Researcher: How does a nanobody grip a site that mixes exposed backbone, acidic side chains and a small hydrophobic patch between helix and strand? The target is the ribosomal processing cysteine protease Prp from Bacillota.

Target sequence: MIKIKIEETNEHIHIEVKGHANYNIVGQDIVCSAISALLQTLCYSLEELTIDKVNVSLESGNSFVSIYKPHCKSRTLVGSFFIGCREIANLYSDYVEVVKTKDE

Starting nanobody: EVQLVESGGGVVQPGGSLRLSCAASGFDFSKYTMSWVRQAPGKGPEWVSSIGNLRGRTYYADSVKGRFTISRDNSKNTLYLQMNSLRPEDTALYYCAREAPGYWGAFDKSSQGTLVTVSS

The two are predicted to dock like this:
Amino acid sequence: MIKIKIEETNEHIHIEVKGHANYNIVGQDIVCSAISALLQTLCYSLEELTIDKVNVSLESGNSFVSIYKPHCKSRTLVGSFFIGCREIANLYSDYVEVVKTKDE
Amino acid sequence: EVQLVESGGGVVQPGGSLRLSCAASGFDFSKYTMSWVRQAPGKGPEWVSSIGNLRGRTYYADSVKGRFTISRDNSKNTLYLQMNSLRPEDTALYYCAREAPGYWGAFDKSSQGTLVTVSS
Repeated sequence: MIKIKIEETNEHIHIEVKGHANYNIVGQDIVCSAISALLQTLCYSLEELTIDKVNVSLESGNSFVSIYKPHCKSRTLVGSFFIGCREIANLYSDYVEVVKTKDE
Repeated sequence: EVQLVESGGGVVQPGGSLRLSCAASGFDFSKYTMSWVRQAPGKGPEWVSSIGNLRGRTYYADSVKGRFTISRDNSKNTLYLQMNSLRPEDTALYYCAREAPGYWGAFDKSSQGTLVTVSS
């Protein structure tokens, strides 16, 4: 199962993507490929389209993205990532879980 | 063992230039965001600059924008800081640091530092 955790505060956004879907064998797993495409798009979009400082680690089964003092562009990109991941989790609920928390 | 060893500090006149280097070993340098931090006498640490690990995006404190340039050479495991148009207020101990993976805003390793003195 892929577990996606998004934590948002006024001062930072932290995203963790852990695990594997195990929907199919390596190289044919469309669920893993879909999440990977969304994550890579997010990371490169943050660097190319925003001014915000980003710390990224992209490793199979253990990836993170951290954004310092995110402005509206970064928050929009994270929102898009969440929407995509949520829709995949709705279609493949045994293979993907998405949790989003906001600063209280 | 993770090591960061800096060099290139010294004494320069106002308006001068220095290039700092930071040699990294014991970890995959290419996977980390790297930073320069400085500490002036009697003051706390001040973040100076960072460079990302994806496409090498650079970030600068407002106090150094346009004067300092951070760069990295992943083939040499080396971080650089080119400091131009130096001012007396740039006088500080300069050290390099790597940002902790999976935890925002923390450095999990740093060098001991090299002294930069800007004075006539």

Modeller: It needs to replace water at the polar groups while fitting the patch closely. All structures and outcomes here are predictions, so experiments might disagree. Numbering is sequential along each chain, not by an antibody scheme.

Researcher: How does the binder change Arg55Phe affect binding?

Modeller: Negatively, the model predicts. Arg55 rests against target Tyr44, hydrogen-bonds through its backbone to Glu47 and forms a salt bridge with Glu48. The variant has no reliable pose, possibly because phenylalanine cannot pair with that acid.

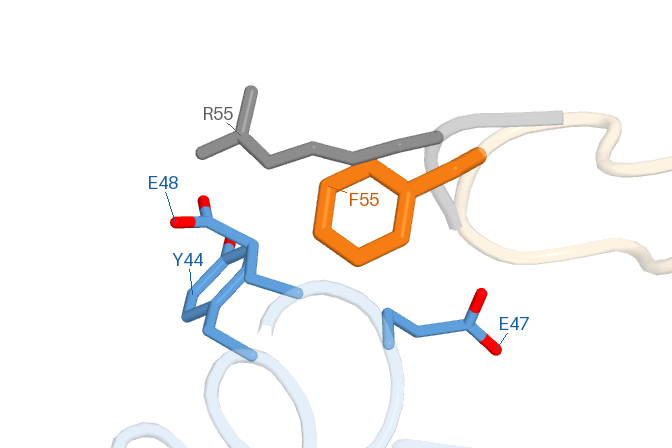
Arg55Phe beside target Tyr44, Glu47 and Glu48, with the old side chain gray, the new orange and the target blue. These views use one predicted model apiece and draw its polar contacts as dashes; some don't hold up in repeat predictions, and the text doesn't count them.

Researcher: Is binding preserved, improved or reduced by Asn53Trp with Arg55Lys?

Modeller: Predicted to be reduced. Binder Asn53 hydrogen-bonds to the backbone of target Val56. Tryptophan may crowd that spot, or lysine may imitate arginine poorly; the uncertain pose cannot separate them.

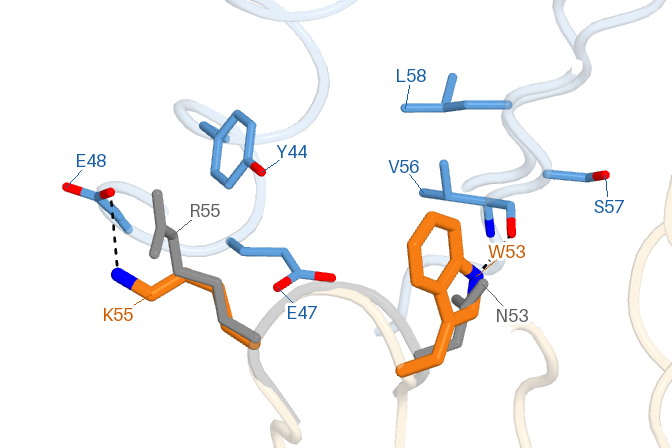
Asn53Trp and Arg55Lys near target Tyr44, Glu48 and Val56.

Researcher: Is Lys31Tyr with Tyr59Arg an upgrade or a downgrade?

Modeller: A predicted downgrade, with no clear placement. Binder Lys31 only grazes target Val56, whereas Tyr59 lies against target Lys53, which might repel arginine.

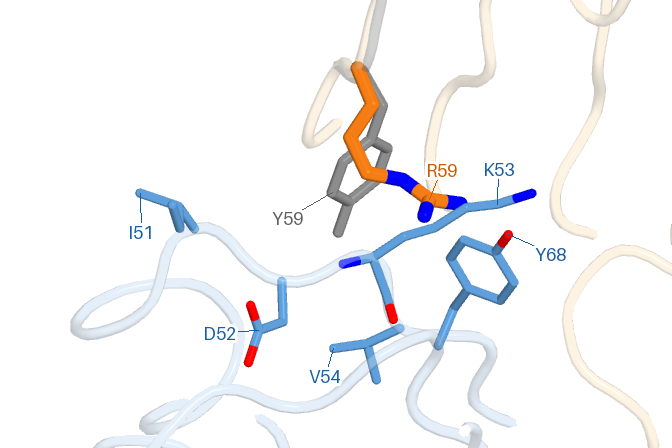
Tyr59Arg overlaid on the earlier pose, near target Asp52 and Lys53.

Researcher: What is the impact of Arg57Pro with Gly102Ile?

Modeller: Negative, as modelled. Binder Arg57 hydrogen-bonds to the target backbone at Glu47, Thr50 and Ile51, and Gly102's backbone bonds to target His14. Proline cannot donate hydrogen bonds, which may contribute to the unsettled pose.

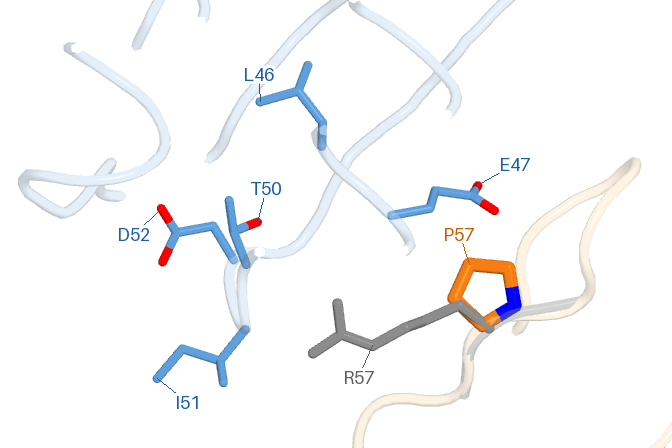
Arg57Pro overlaid on the earlier pose, near target Glu47, Thr50 and Ile51.

Researcher: Does Glu99Asp preserve, improve or reduce binding?

Modeller: It reduces predicted binding. Binder Glu99 forms a salt bridge with target Lys53. Aspartate is one carbon shorter and may not reach, though its placement is uncertain.

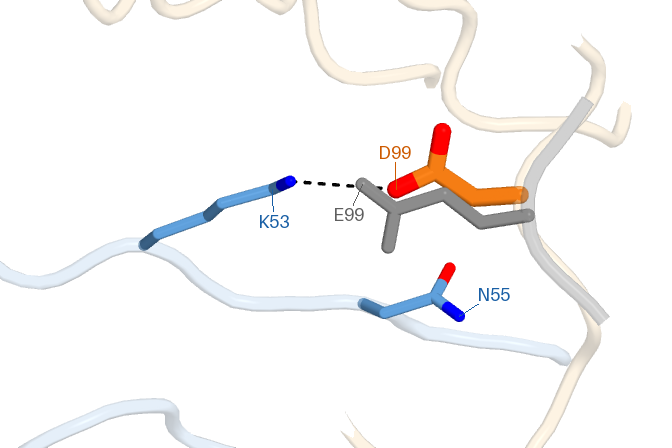
Glu99Asp beside target Lys53 and Asn55.

Researcher: Is Thr33Gln with Gly102Arg an upgrade or a downgrade?

Modeller: A predicted upgrade, replacing the starting design as the current lead. Binder Arg102 forms salt bridges with target Glu7 and Glu16, leans on His14 and hydrogen-bonds through its backbone to Ser66. Those acids plausibly outweigh the nearby positive charge of target Lys5. Binder position 33 trades its hydrogen bond to target Asn55 for packing, so neither change can take sole credit. Among other shifts, binder Glu99 loses its salt bridge.

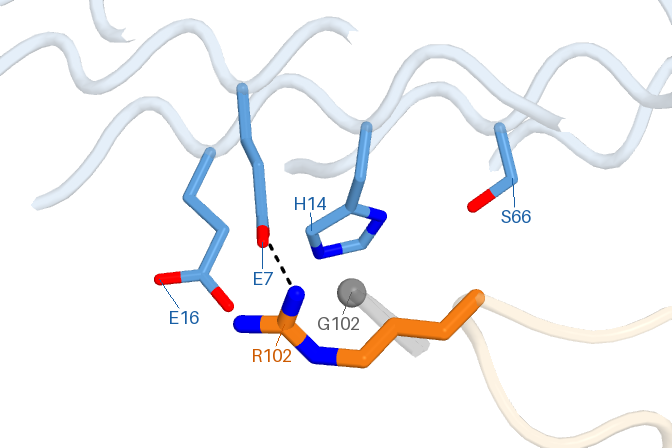
Gly102Arg near target Glu7, His14 and Glu16, with the old binder overlaid on the new pose.

Researcher: How would you describe the impact of Trp104Tyr?

Modeller: Strongly negative, by prediction. Binder Trp104 sits against target Lys53 and Tyr68. No dependable pose emerges with tyrosine, suggesting that the larger ring surface matters.

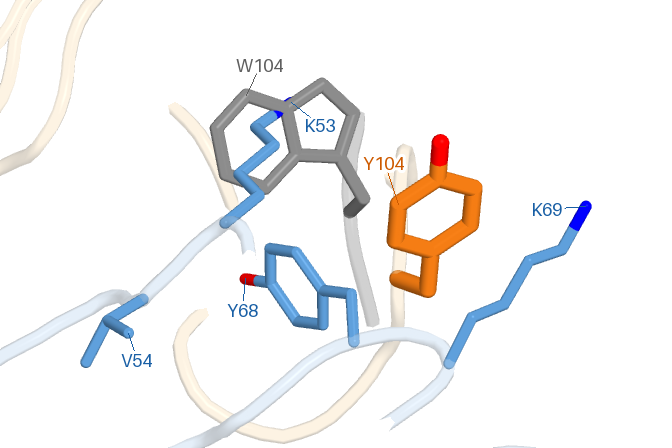
Trp104Tyr beside target Lys53 and Tyr68.

Researcher: What happens to binding after Arg55Thr with Tyr59Phe?

Modeller: It is predicted to fall sharply. Threonine lacks the charge for target Glu48, and phenylalanine lacks the hydroxyl that presumably makes Tyr59's bond to the target's Val54 backbone. Either loss could explain the uncertain pose.

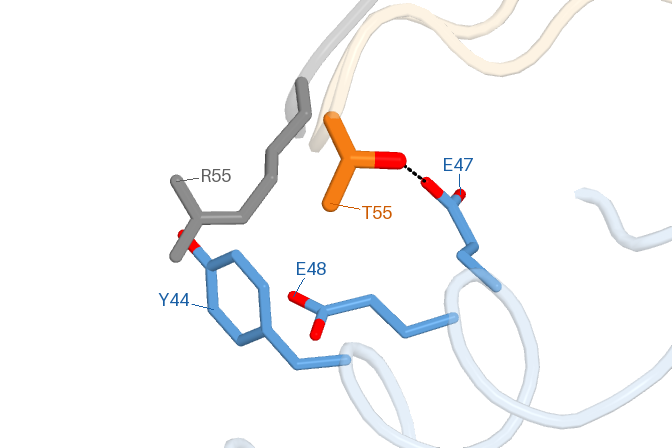
Arg55Thr beside target Tyr44, Glu47 and Glu48.

Researcher: Would Arg57Tyr with Pro101Leu be an upgrade or a downgrade?

Modeller: A large predicted downgrade, without a convincing pose. Binder Arg57 now bonds to the target backbone at Thr50, Ile51 and Asp52, a network one hydroxyl could hardly replace. Binder Pro101's fit against target Phe64 may also be missed.

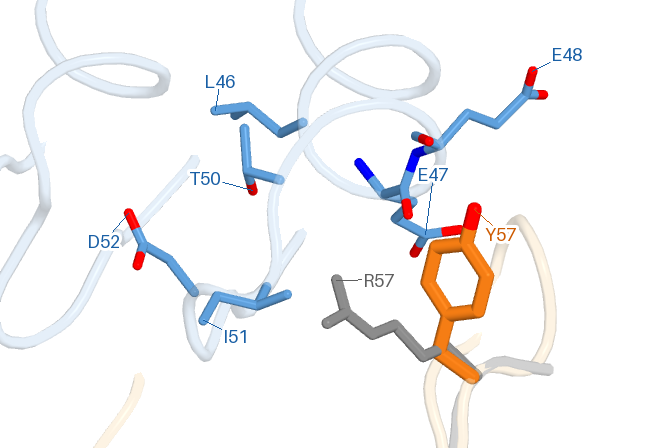
Arg57Tyr overlaid on the earlier pose, near target Thr50, Ile51 and Asp52.

Researcher: What effect does Arg102Ser have?

Modeller: A strongly negative one, the model suggests. Short, neutral serine cannot form salt bridges with target Glu7 and Glu16, and the pose becomes unreliable. This isolated change supports arginine's importance in the current lead.

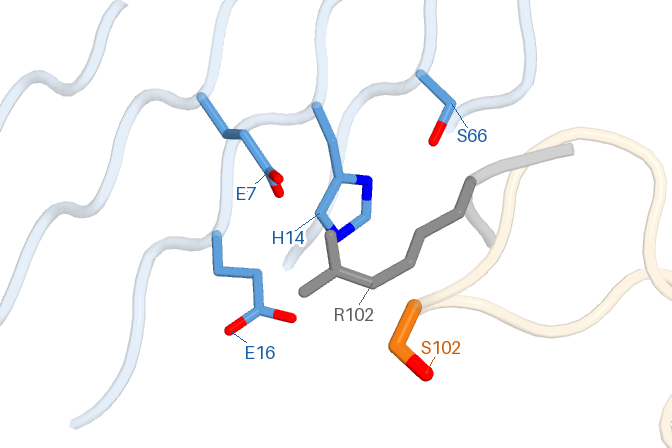
Arg102Ser overlaid on the earlier pose, near target Glu7, His14 and Glu16.

Researcher: Is binding preserved, improved or reduced following Leu54Asn?

Modeller: Greatly reduced, as computed. Binder Leu54 nestles between the target's helix, at Cys43, Tyr44 and Glu47, and its strand, at Val56. A polar amide probably suits that patch poorly, and no clear pose results.

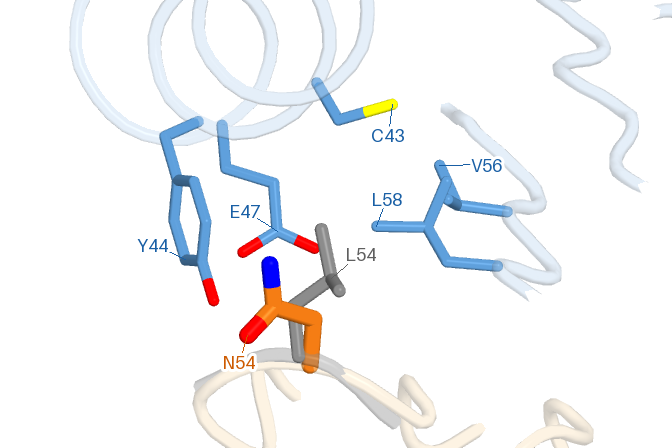
Leu54Asn overlaid on the earlier pose, near target Cys43, Tyr44 and Val56.

Researcher: How does Leu54Ile with Arg57Leu compare with the current lead?

Modeller: A large predicted downgrade, with uncertain placement. Isoleucine stays hydrophobic but branches differently, while leucine cannot supply Arg57's side-chain hydrogen bonds. This step cannot apportion the blame.

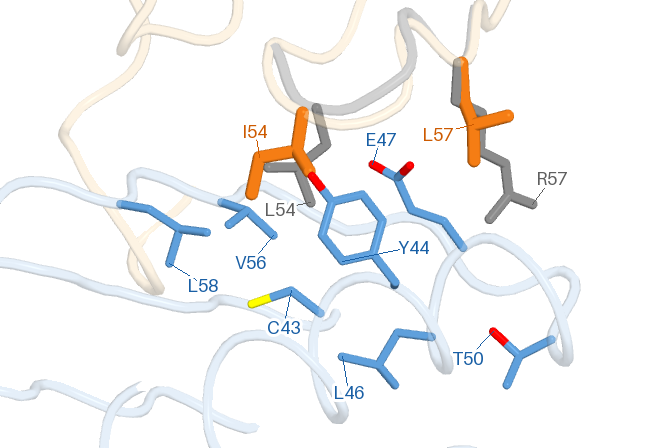
Leu54Ile and Arg57Leu overlaid on the earlier pose, near target Tyr44, Thr50 and Val56.

Researcher: What is the impact of Tyr59Glu?

Modeller: Strongly negative, in the prediction. Glutamate might seem to complement target Lys53, yet no trustworthy pose appears. Tyrosine's packing there and its bond to the target's Val54 backbone probably matter more than charge.

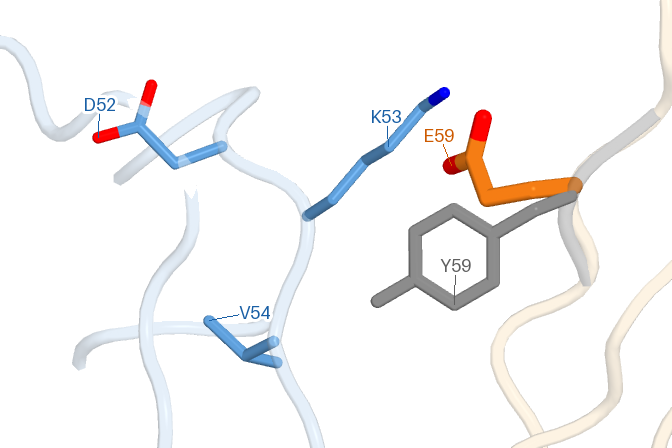
Tyr59Glu overlaid on the earlier pose, near target Asp52, Lys53 and Val54.

Researcher: Does Lys31Met with Glu99Asp preserve, improve or reduce binding?

Modeller: It improves predicted binding, and both changes join the current lead. Binder Lys31 hydrogen-bonds with target Ser57 and Leu58, whereas Met31 lies against target Leu58 and Glu59. Either acid at binder position 99 only brushes target Asn55. With that position's salt bridge already gone, shortening it may now cost little, though the two effects are not isolated.

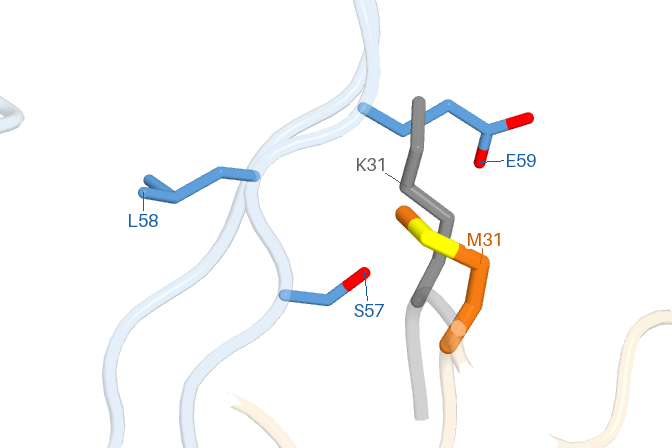
Lys31Met beside target Ser57, Leu58 and Glu59.

Researcher: Is Leu54His with Arg102Asn an upgrade or a downgrade?

Modeller: A large predicted downgrade. Histidine brings polarity to the hydrophobic patch, and asparagine removes the charge facing target Glu7 and Glu16. Either could account for the unresolved pose.

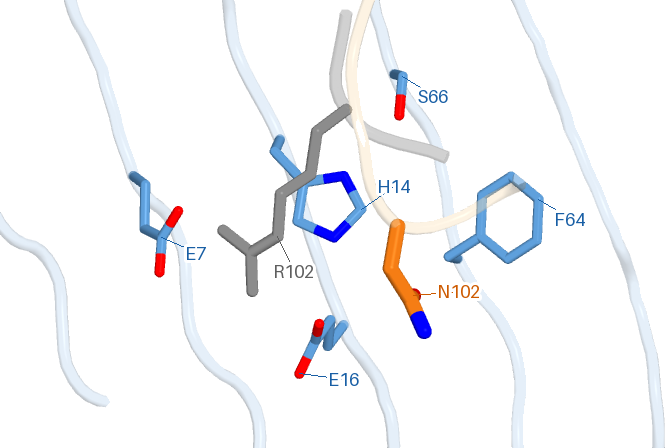
Arg102Asn overlaid on the earlier pose, near target Glu7, His14 and Glu16.

Researcher: How does Gln33Thr with Pro101Met affect binding?

Modeller: Very negatively, as modelled, leaving no firm pose. Binder Gln33 contacts target Asn55, and Pro101 contacts target Phe64. Proline's rigidity may shape its loop, but this step also undoes the earlier change at 33.

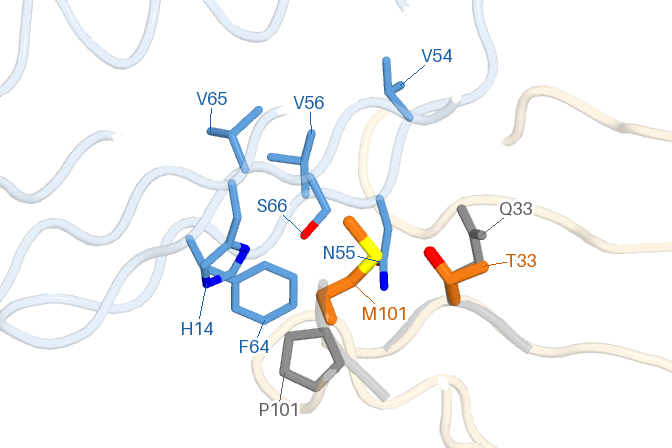
Gln33Thr and Pro101Met overlaid on the earlier pose, near target Asn55 and Phe64.

Researcher: Is binding preserved, improved or reduced by Asn53Ser?

Modeller: Predicted to be greatly improved, making this the current lead. Serine keeps the hydrogen bond to the target's Val56 backbone. Binder Tyr32 gains one to target Glu59, although binder Asp28 brings a like charge near that acid. A smaller side chain may ease the fit, but the contacts do not fully explain so large a gain.

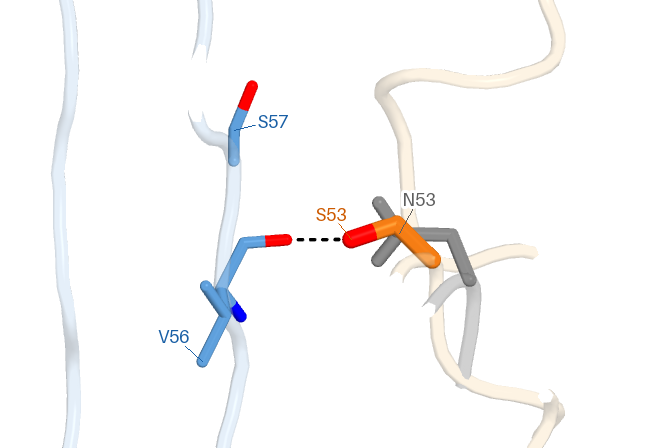
Asn53Ser beside target Val56 and Ser57.

Researcher: Which design is best overall?

Modeller: The one carrying Lys31Met, Thr33Gln, Asn53Ser, Glu99Asp and Gly102Arg. It is predicted to bind far better than the start, with a confidently modelled interface.

Final sequence: EVQLVESGGGVVQPGGSLRLSCAASGFDFSMYQMSWVRQAPGKGPEWVSSIGSLRGRTYYADSVKGRFTISRDNSKNTLYLQMNSLRPEDTALYYCARDAPRYWGAFDKSSQGTLVTVSS

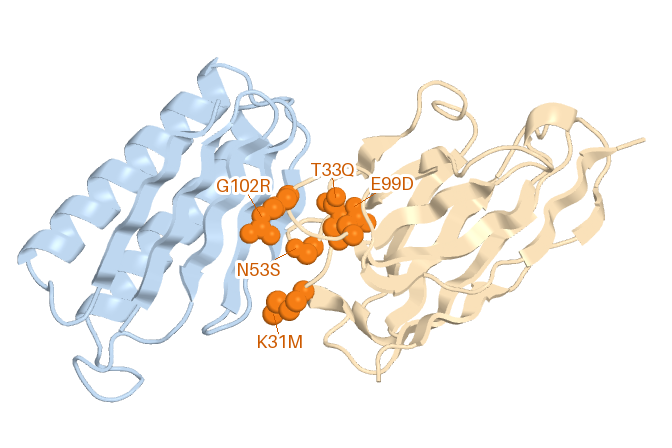
The final complex, with the target pale blue, the binder pale orange and side chains that differ from the start as orange spheres.

Researcher: What does this target want from a binder?

Modeller: The predictions favor three binder arginines: 102 for target Glu7 and Glu16, 55 for Glu48, and 57 for the backbone around Thr50. They favor leucine at 54 in the hydrophobic patch, Tyr59 and Trp104 against target Lys53, and a small hydrogen-bonding side chain at binder position 53. Support for binder Met31, Gln33, Arg57 and Pro101 comes only from paired changes.

They disfavor polarity at 54, removing the charge at 55 or 102, adding charge at 59, shrinking the ring at 104, and shortening Glu99 while it still holds a salt bridge.